Antibody mutations at the loop-rich face of an ascorbate transporter subunit

The surface this antibody Fv covers is formed mostly by loops, edged by short stretches of helix and a strand, and it mixes small hydrophobic patches with acidic and amide side chains. It belongs to the bacterial PTS system ascorbate-specific transporter subunits IICB, of which the sequence here may be a single domain.

Target: MVNVLCVCAVGVGSSLMLKMNAEKVLQSKGFEVHAENTNVTGAGGMSCDILVTTPDVYGNIRNCTAKHVILMENMVSKRELDEKISAIVGEL

Starting design: VH: EVQLVESGGGLVQPGGSLRLSCAASGYDFSRFPINWVRQAPGKGLEWVGWILADPPGATYAADFKRRFTFSLDTSKSTAYLQMNSLRAEDTAVYYCAKPADSDGDSVLGLAVWGQGTLVTVSS VL: DIQMTQSPSSLSASVGDRVTITCSASQDISSFLNWYQQKPGKAPKVLIYFASNLESGVPSRFSGSGSGTDFTLTISSLQPEDFATYYCQQSLSSPRTFGQGTKVEIK

Backbone model:
């Protein structure tokens, strides 16, 4: 079970897009996935295997413990997320 | 108080090099990206890129990838912009900027800016 | 790259006027759009983030609207201190592109 936390600043829509893409990508690689989406405030104090967020948001996510952090340059790009997840799959 | 202060601008000949500094204070430097934005005289704003210490990463706008390099000295809370092979069109005020250090609000805008440092590239 | 186009490039208006500036994105950016004000010789200052949220300390006469590709900055009653250039900027993806700017002059 790979736990994924997806965080965008204010809107839940883009966090949901990140969540859906992360689920699809990890499932396609043979993993059992539990993904959640939340905002910056809701991510505080949580822990996960992978945190997916953006450079703009990351510094304000406080007390989140993640084994891996993925910073997205384009929040809606499944291809970018696939590439960045592929770079860490050997460690999951 | 959160502050960013640029320095290192000046006059340089075409083909030359220059290193700009962005001294940061008042926040956890390693956790927030430093964005570089420039503005040619009388022109608009142009995003150059960003750099982050933790996790380490940097992204450059395509026009700058080959000639500009970002670096950090986290012990001094300072970001650097190394500019090489400078051209007349690189003449601009160079700003560093960062997202807000949130007190529970959104952080999508560049809320903290330095005063800028002028780079002039001319013969 | 996502292109941001502002209209108009400049305008003149009187104190008290309602001013509207538009910004169009070359592709859907949802609400990932920010507005900045820049006065001569100064660094830009963020006014609006995420299309419609007013930054702390910004007067309530400023407002933003829109989503997708078309966005608007409105100044409901122009004041002398609003003489500036205004920029939109998308923050959905890198490179984080700016509009070309709209210069607002007080008549």
């Amino acid at each position: 079970m790979v736990n994924v936390l997806c965080v965008c600043a204010v809107g839940v829509g883009s966090s949901l897009m990140l969540k859906m893409n992360a689920e699809k990508v990890l499932q396609s690689k043979g993993f059992e996935v539990h993904a959640e989406n939340t905002n910056v405030t809701g991510a505080g104090g949580m822990s996960c295997d992978i945190l997916v967020t953006t450079p703009d948001v990351y510094g304000n996510i406080r007390n989140c413990t993640a084994k891996h952090v993925i910073l997205m340059e384009n929040m809606v790009s499944k291809r970018e997320l696939d590439e960045k997840i592929s770079a860490i799959v050997g460690e999951l | 108080e959160v502050q960013l202060v640029e320095s290192g601008g000046g006059l340089v000949q075409p083909g030359g090099s220059l290193r700009l500094s962005c001294a940061a204070s008042g926040y956890d430097f390693s956790r927030f990206p430093i964005n570089w934005v420039r503005q040619a005289p009388g022109k608009g704003l142009e995003w150059v890129g960003w750099i982050l210490a933790d996790p380490p990463g940097a992204t450059y706008a395509a026009d700058f990838k080959r000639r500009f390099t970002f670096s950090l000295d986290t012990s001094k809370s300072t970001a650097y912009l190394q500019m090489n092979s400078l051209r007349a069109e690189d003449t601009a005020v160079y700003y560093c900027a960062k997202p807000a250090d949130s007190d529970g609000d959104s952080v999508l805008g560049l809320a903290v800016w330095g005063q800028g440092t002028l780079v002039t590239v001319s013969s | 790259d996502i292109q941001m186009t502002q209209s108009p490039s400049s305008l003149s208006a009187s104190v008290g006027d309602r001013v509207t500036i538009t910004c169009s994105a070359s592709q859907d950016i949802s609400s990932f759009l920010n507005w900045y004000q820049q006065k001569p010789g100064k660094a830009p200052k963020v006014l609006i983030y995420f299309a419609s949220n007013l930054e702390s300390g910004v007067p309530s006469r400023f407002s933003g609207s829109g989503s997708g590709t078309d966005f608007t900055l409105t100044i409901s009653s122009l004041q002398p201190e609003d003489f500036a250039t205004y920029y939109c900027q998308q923050s959905l993806s890198s490179p984080r592109t700016f509009g070309q700017g709209t210069k607002v002059e007080i008549k």

All structures and binding outcomes here are computational estimates, and none has been measured. Numbering runs sequentially along each chain. Each design is compared with the template, the best design so far.

Heavy-chain F32I/S102H with light-chain F50L has lower predicted affinity than the starting design. Heavy-chain Ile32 keeps target Gly59 but loses Asn60, while His102 preserves the hydrogen bond from its backbone to Asn60. Light-chain Leu50 shifts from target Val10 and Gly11 to Ala9 and Val10. Giving up two aromatic rings may weaken the packing.

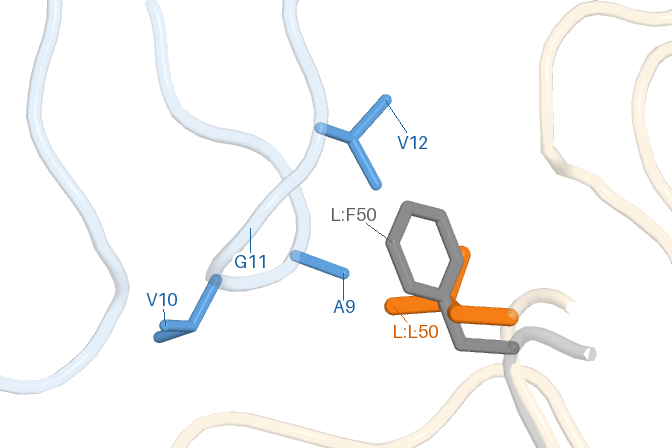
Light-chain F50L beside target Ala9, Val10, Gly11 and Val12, with the old side chain gray, the new one orange and target residues blue. The close-ups each come from a single predicted structure, whose polar contacts are dashed; a bond that most other predictions lack is treated as absent in the text.

Heavy-chain F32H/D105P/A111L is predicted to be advantageous and becomes the template. His32 retains only target Gly59, so losing this position's contact with Asn60 can be accommodated. Pro105 packs against target Val10, which Asp105 did not reach, and may also stiffen CDR-H3. Leu111 stays off the target. Heavy-chain Arg31, Pro33 and Asp103 pick up target Gly59, Asp56 and Val40, respectively, although heavy-chain Ala100 and Val107 release Asn60.

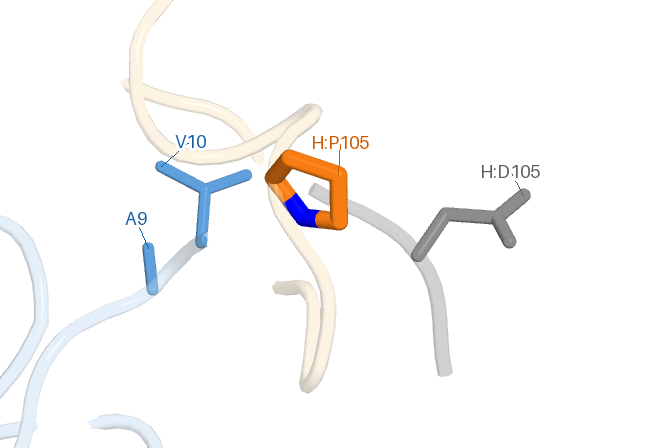
Heavy-chain D105P near target Ala9 and Val10, with the old binder overlaid on the new pose.

Heavy-chain P33E with light-chain L92Y is predicted to be severely damaging, and the complex cannot be modelled with confidence. Heavy-chain Pro33 rests on target Pro55 and Asp56, so a glutamate there could meet a like charge. Light-chain Leu92 only grazes target Glu73, Asn74 and Met75, and whether tyrosine fits is unresolved.

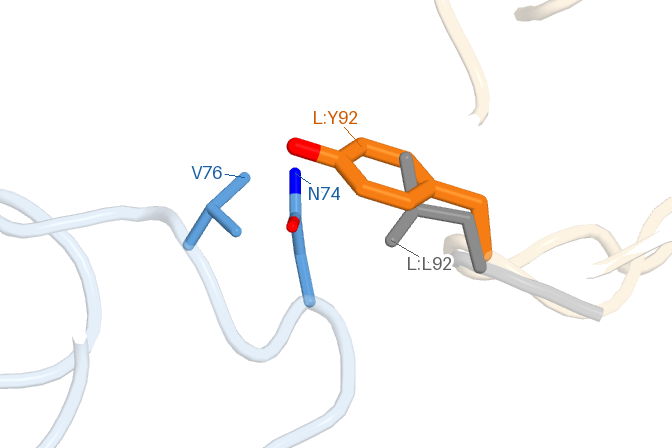
Light-chain L92Y near target Asn74 and Val76, with the variant overlaid on the earlier pose.

Predicted affinity is higher with heavy-chain D54E/G57A/G109S, and these mutations are carried forward. The contacts offer little explanation. Glu54 brushes target Tyr58 as aspartate did, Ala57 just reaches target Leu71, and Ser109 makes no lasting contact. Replacing two flexible glycines might help the loops hold their shape.

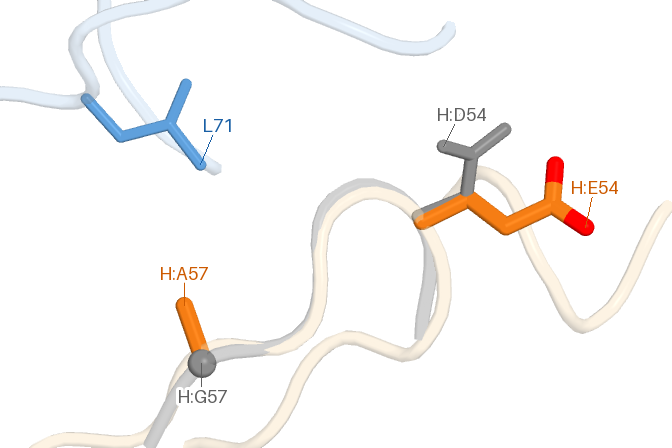
Heavy-chain D54E/G57A near target Leu71.

Heavy-chain L52Y/S102T with light-chain R96P is predicted to destabilize the complex greatly, leaving no reliable pose. In the template, heavy-chain Leu52 lies lightly against target Leu71, and Ser102 bonds to Asn60 through its backbone. Light-chain Arg96 sits near target Asp56 and Glu73, having formed a salt bridge with Asp56 in the starting design. Proline removes that complementary charge and could distort CDR-L3, though crowding by tyrosine is also possible.

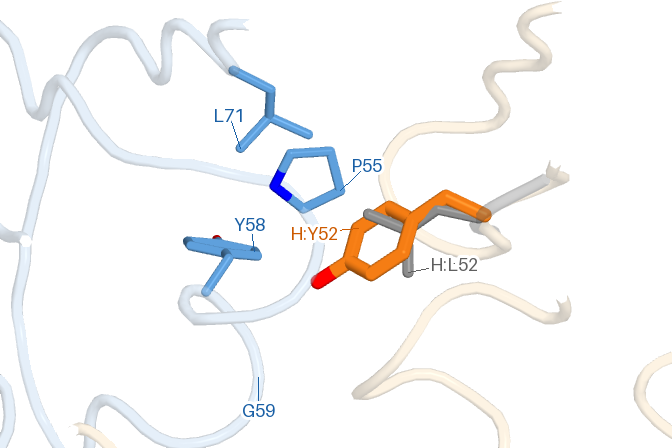
Heavy-chain L52Y near target Pro55, Tyr58, Gly59 and Leu71, with the variant overlaid on the earlier pose.

For heavy-chain P99K/L108F with light-chain L92H, the predicted effect is negative. Heavy-chain Lys99 adds hydrogen bonds to target Asn60 and the Asp56 backbone, and Phe108 extends from Ala9 to Val10, Asp56 and Val57. However, light-chain His92 loosens the packing on target Val76, and heavy-chain Pro33, heavy-chain Val107 and light-chain Ser93 each lose a contact. The new interactions may come at their neighbours' expense.

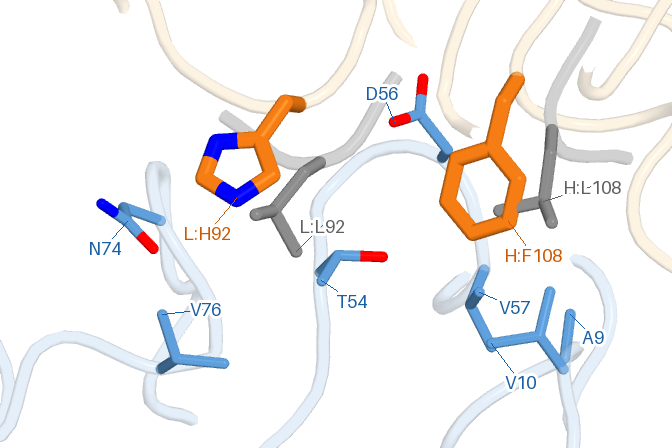
Heavy-chain L108F and light-chain L92H with target Ala9, Val10, Asp56, Val57, Asn74 and Val76.

Heavy-chain D103P/V107R with light-chain S93T gives much lower predicted affinity. Heavy-chain Pro103 abandons target Val40. Arg107 reaches Val40 and hydrogen-bonds to Asn60, but gives up valine's packing on Asp56 and brings a long, charged side chain against hydrophobic Val57. Light-chain Thr93 keeps target Asn74, so the CDR-H3 mutations are the likelier cause.

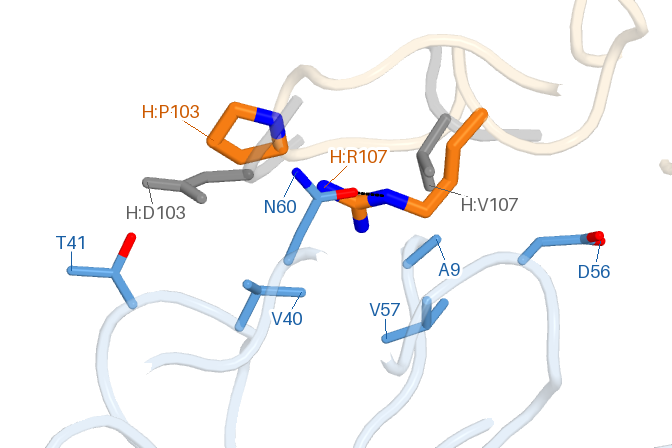
Heavy-chain D103P/V107R among target Val40, Thr41, Asp56, Val57 and Asn60.

Heavy-chain P33V/W50S/P55V is predicted to be tolerated, with no clear gain, and the template stays. Both valines preserve the prolines' contacts: target Pro55 and Asp56 for Val33, and Tyr58 and Leu71 for Val55. Ser50 loses tryptophan's packing and its hydrogen bond to target Glu73. New contacts with Tyr58 from heavy-chain Leu52 and Glu54, the latter including a hydrogen bond, may compensate.

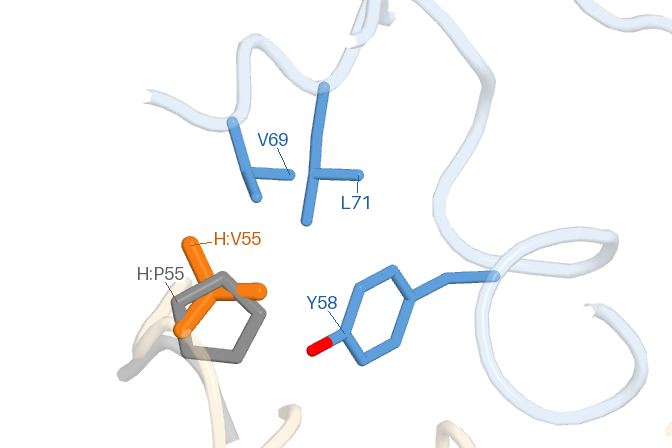
Heavy-chain P55V beside target Tyr58, Val69 and Leu71.

With heavy-chain S30N/G104S, predicted affinity is essentially unchanged, and neither mutation is kept. Position 30 stays clear of the target, and Ser104 skims target Ala9 as glycine did. Both appear peripheral enough to accept small polar side chains.

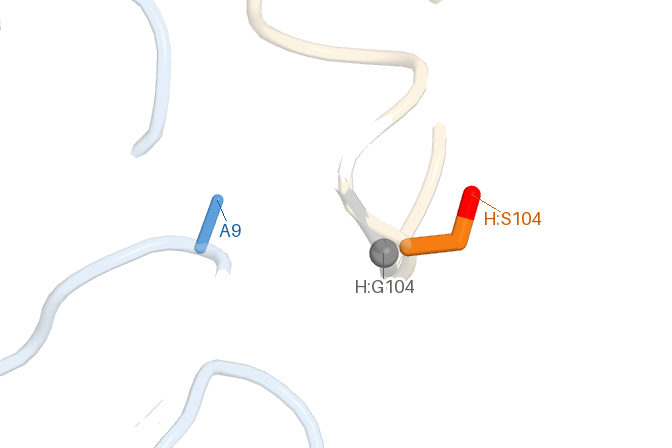
Heavy-chain G104S near target Ala9.

The predicted effect of heavy-chain T59N/L108D with light-chain F32V is strongly negative, and the binder's placement becomes uncertain. Three template interactions are at stake: heavy-chain Thr59 hydrogen-bonds to target Glu73, heavy-chain Leu108 lies against Ala9, and light-chain Phe32 covers Cys8, Ser14 and Met75. Valine probably cannot span the ring's patch, and the new aspartate would sit near target Asp56.

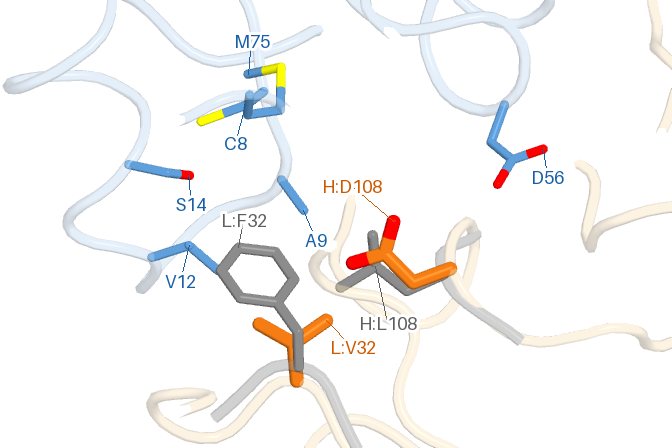
Light-chain F32V and heavy-chain L108D with target Cys8, Ala9, Ser14, Asp56 and Met75.

Heavy-chain L108Q with light-chain F50L lowers predicted affinity. Heavy-chain Gln108 trades packing on target Ala9 for a hydrogen bond to Asp56, while heavy-chain Pro105 and Val107 lose Val10 and Val57. Light-chain Leu50 still touches Val10. The polar bond seems a poor exchange for nonpolar packing, although F50L, present in an earlier weaker design, may share the cost.

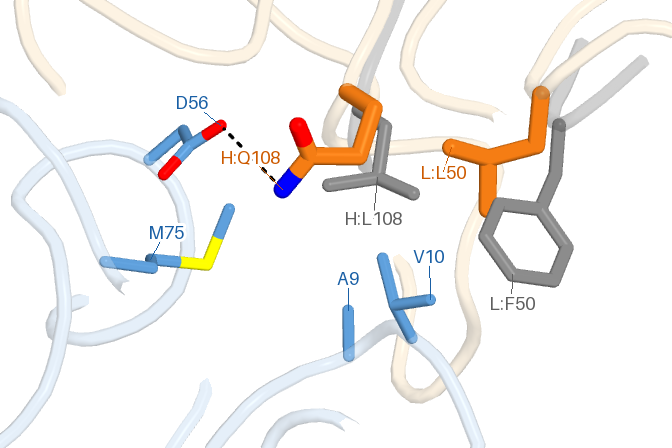
Heavy-chain L108Q and light-chain F50L with target Ala9, Val10, Asp56 and Met75.

Heavy-chain S102Y with light-chain L92D is predicted to destabilize the complex. Heavy-chain Tyr102 keeps its backbone bond and packs on target Val40 and Asn60, but heavy-chain Asp103 loses Val40. Light-chain Asp92 gives up target Val76 and brings a negative charge near Glu73. Light-chain Ser94 also loses its backbone pairing with Glu73, and light-chain Phe32 leaves Met75, suggesting that this side of the interface is unsettled.

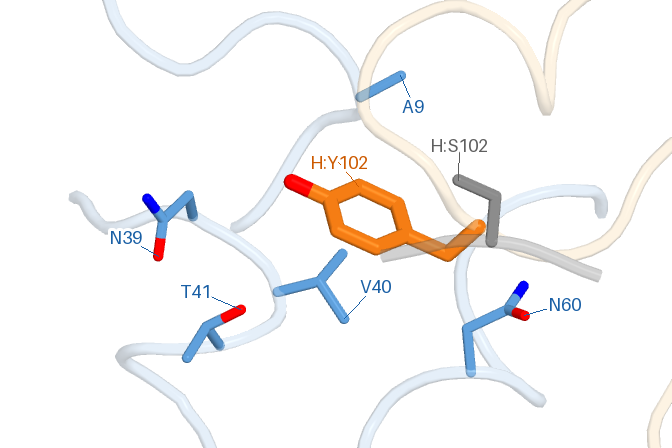
Heavy-chain S102Y near target Ala9, Asn39, Val40, Thr41 and Asn60.

Heavy-chain S102T/L108Y is predicted to stabilize the complex and becomes the template. Thr102 retains the backbone bond to target Asn60. Where leucine packed only on target Ala9, Tyr108 also covers Asp56 and Val57 and hydrogen-bonds to the Ala9 backbone, although heavy-chain Pro105 loses Val10. A ring with a polar tip plausibly suits this mixed surface, but the two mutations are not tested separately.

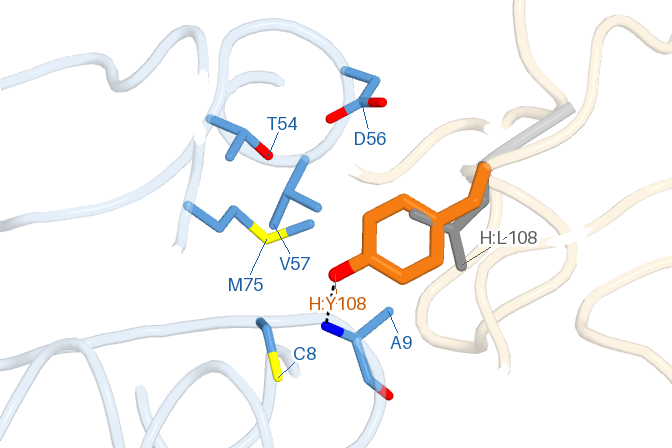
Heavy-chain L108Y among target Cys8, Ala9, Thr54, Asp56, Val57 and Met75.

Predicted affinity is far lower for heavy-chain Y108E with light-chain S93I. Heavy-chain Glu108 loses tyrosine's packing and hydrogen bond and places its carboxylate close to target Asp56. Light-chain Ile93 still contacts Asn74, though neighbouring Leu92 loses Val76. Lost packing and charge repulsion at position 108 are the likeliest explanation.

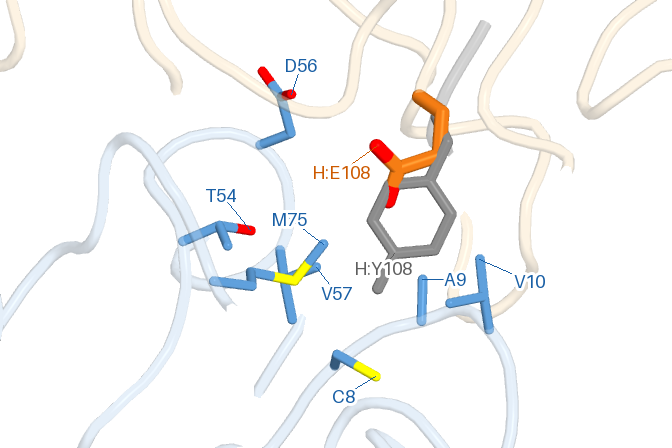
Heavy-chain Y108E near target Ala9, Val10, Asp56 and Val57.

Heavy-chain G104P with light-chain F50P has a negative predicted effect. Heavy-chain Pro104 gains target Val40, and light-chain Pro50 keeps Val10. However, heavy-chain Asp103 loses its hydrogen bond to target Thr41, and heavy-chain Arg31 approaches the like-charged target Arg62. The prolines may constrain the loops in less suitable shapes.

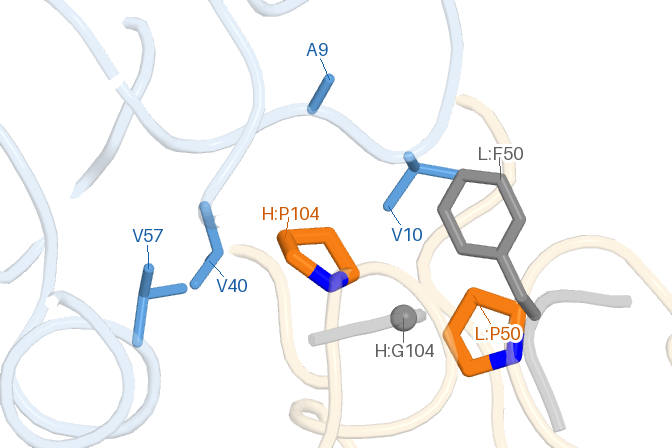
Heavy-chain G104P and light-chain F50P with target Ala9, Val10, Val40 and Val57.

Heavy-chain H32Y/D103H with light-chain R96E is predicted to be highly damaging, and no dependable pose emerges. In the template, heavy-chain His32 touches target Gly59, and Asp103 engages Val40 and Thr41. Light-chain Arg96 forms a salt bridge with target Asp56, so reversing its charge probably turns attraction into repulsion, though the other mutations may contribute.

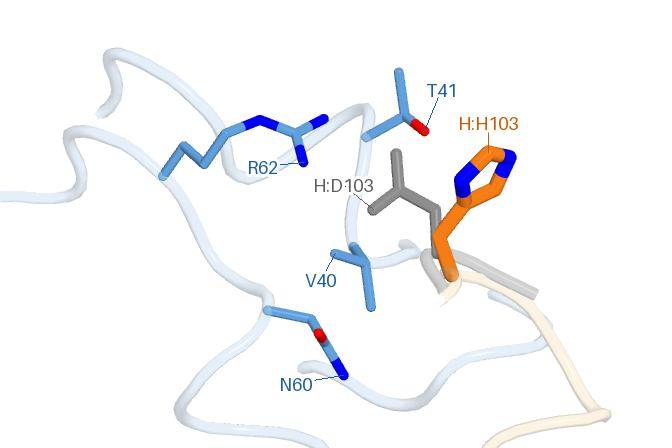
Heavy-chain D103H near target Val40, Thr41, Asn60 and Arg62, with the variant overlaid on the earlier pose.

Heavy-chain H32Q/T102S/Y108E sharply lowers predicted affinity. Gln32 leaves target Gly59 and only brushes Asn60, while Ser102 keeps the backbone bond. Glu108 again replaces tyrosine's contacts with a like charge beside target Asp56. A second large loss, with different accompanying mutations, strengthens the case against an acid here.

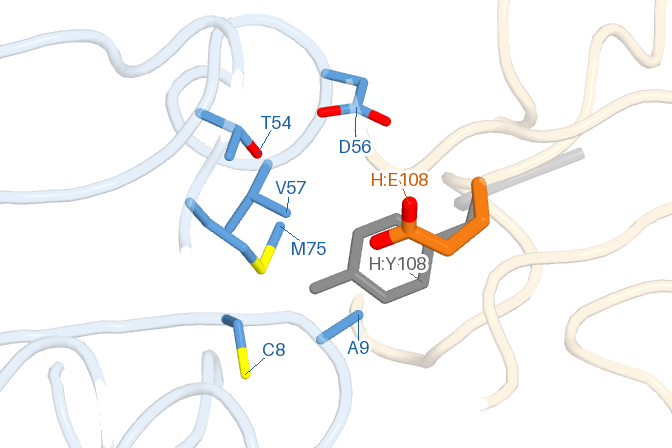
Heavy-chain Y108E near target Cys8, Ala9, Thr54, Asp56, Val57 and Met75.

For heavy-chain H32L/P99T/Y108I, the predicted effect is strongly negative. Leu32 holds on to target Gly59, but Thr99 retains only slight contact with Asp56. Ile108 hardly reaches target Ala9 or Asp56 and has no hydroxyl to bond with. Hydrophobicity alone therefore seems insufficient at position 108, although the weakened packing at 99 may also matter.

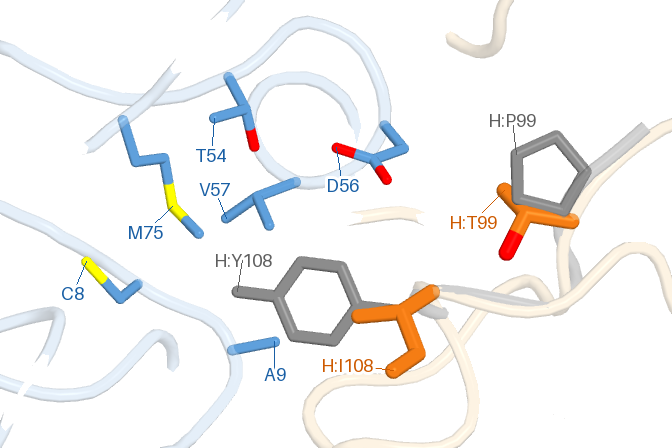
Heavy-chain P99T/Y108I near target Ala9, Thr54, Asp56 and Val57.

The best design overall carries heavy-chain F32H/D54E/G57A/S102T/D105P/L108Y/G109S/A111L and an unchanged light chain. Its predicted affinity is much higher than that of the starting design, and its interface is modelled with confidence.

Final design: VH: EVQLVESGGGLVQPGGSLRLSCAASGYDFSRHPINWVRQAPGKGLEWVGWILAEPPAATYAADFKRRFTFSLDTSKSTAYLQMNSLRAEDTAVYYCAKPADTDGPSVYSLLVWGQGTLVTVSS VL: DIQMTQSPSSLSASVGDRVTITCSASQDISSFLNWYQQKPGKAPKVLIYFASNLESGVPSRFSGSGSGTDFTLTISSLQPEDFATYYCQQSLSSPRTFGQGTKVEIK

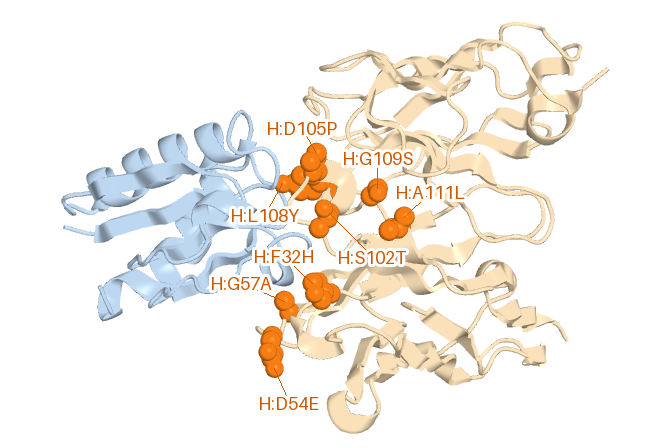
The final complex, with the target pale blue, the binder pale orange and the side chains that differ from the start as orange spheres.

Every design combines mutations, so preferences at single positions remain inferences. The predictions favor a binder built around target Asp56, with positive charge from light-chain Arg96 and close packing from heavy-chain Pro33, Pro99, Val107 and Tyr108. Position 108 fares best with tyrosine, which covers target Ala9 and Val57 while bonding to the Ala9 backbone. Heavy-chain Thr102 holds target Asn60 through its own backbone, and Asp103 engages Val40 and Thr41.

On the light chain, the predictions favor aromatic Phe32 and Phe50 against target Met75 and Val10, and hydrophobic Leu92 against Val76. Target Glu73 takes hydrogen bonds from light-chain Ser94 and heavy-chain Thr59 and Trp50, though the tryptophan appears replaceable when other contacts compensate. Heavy-chain positions 33 and 55 accept valine as well as proline. The mutations to avoid, on these predictions, are those that put acids near target Asp56 or Glu73, remove light-chain Arg96, or add CDR-H3 contacts at the cost of the packing around them.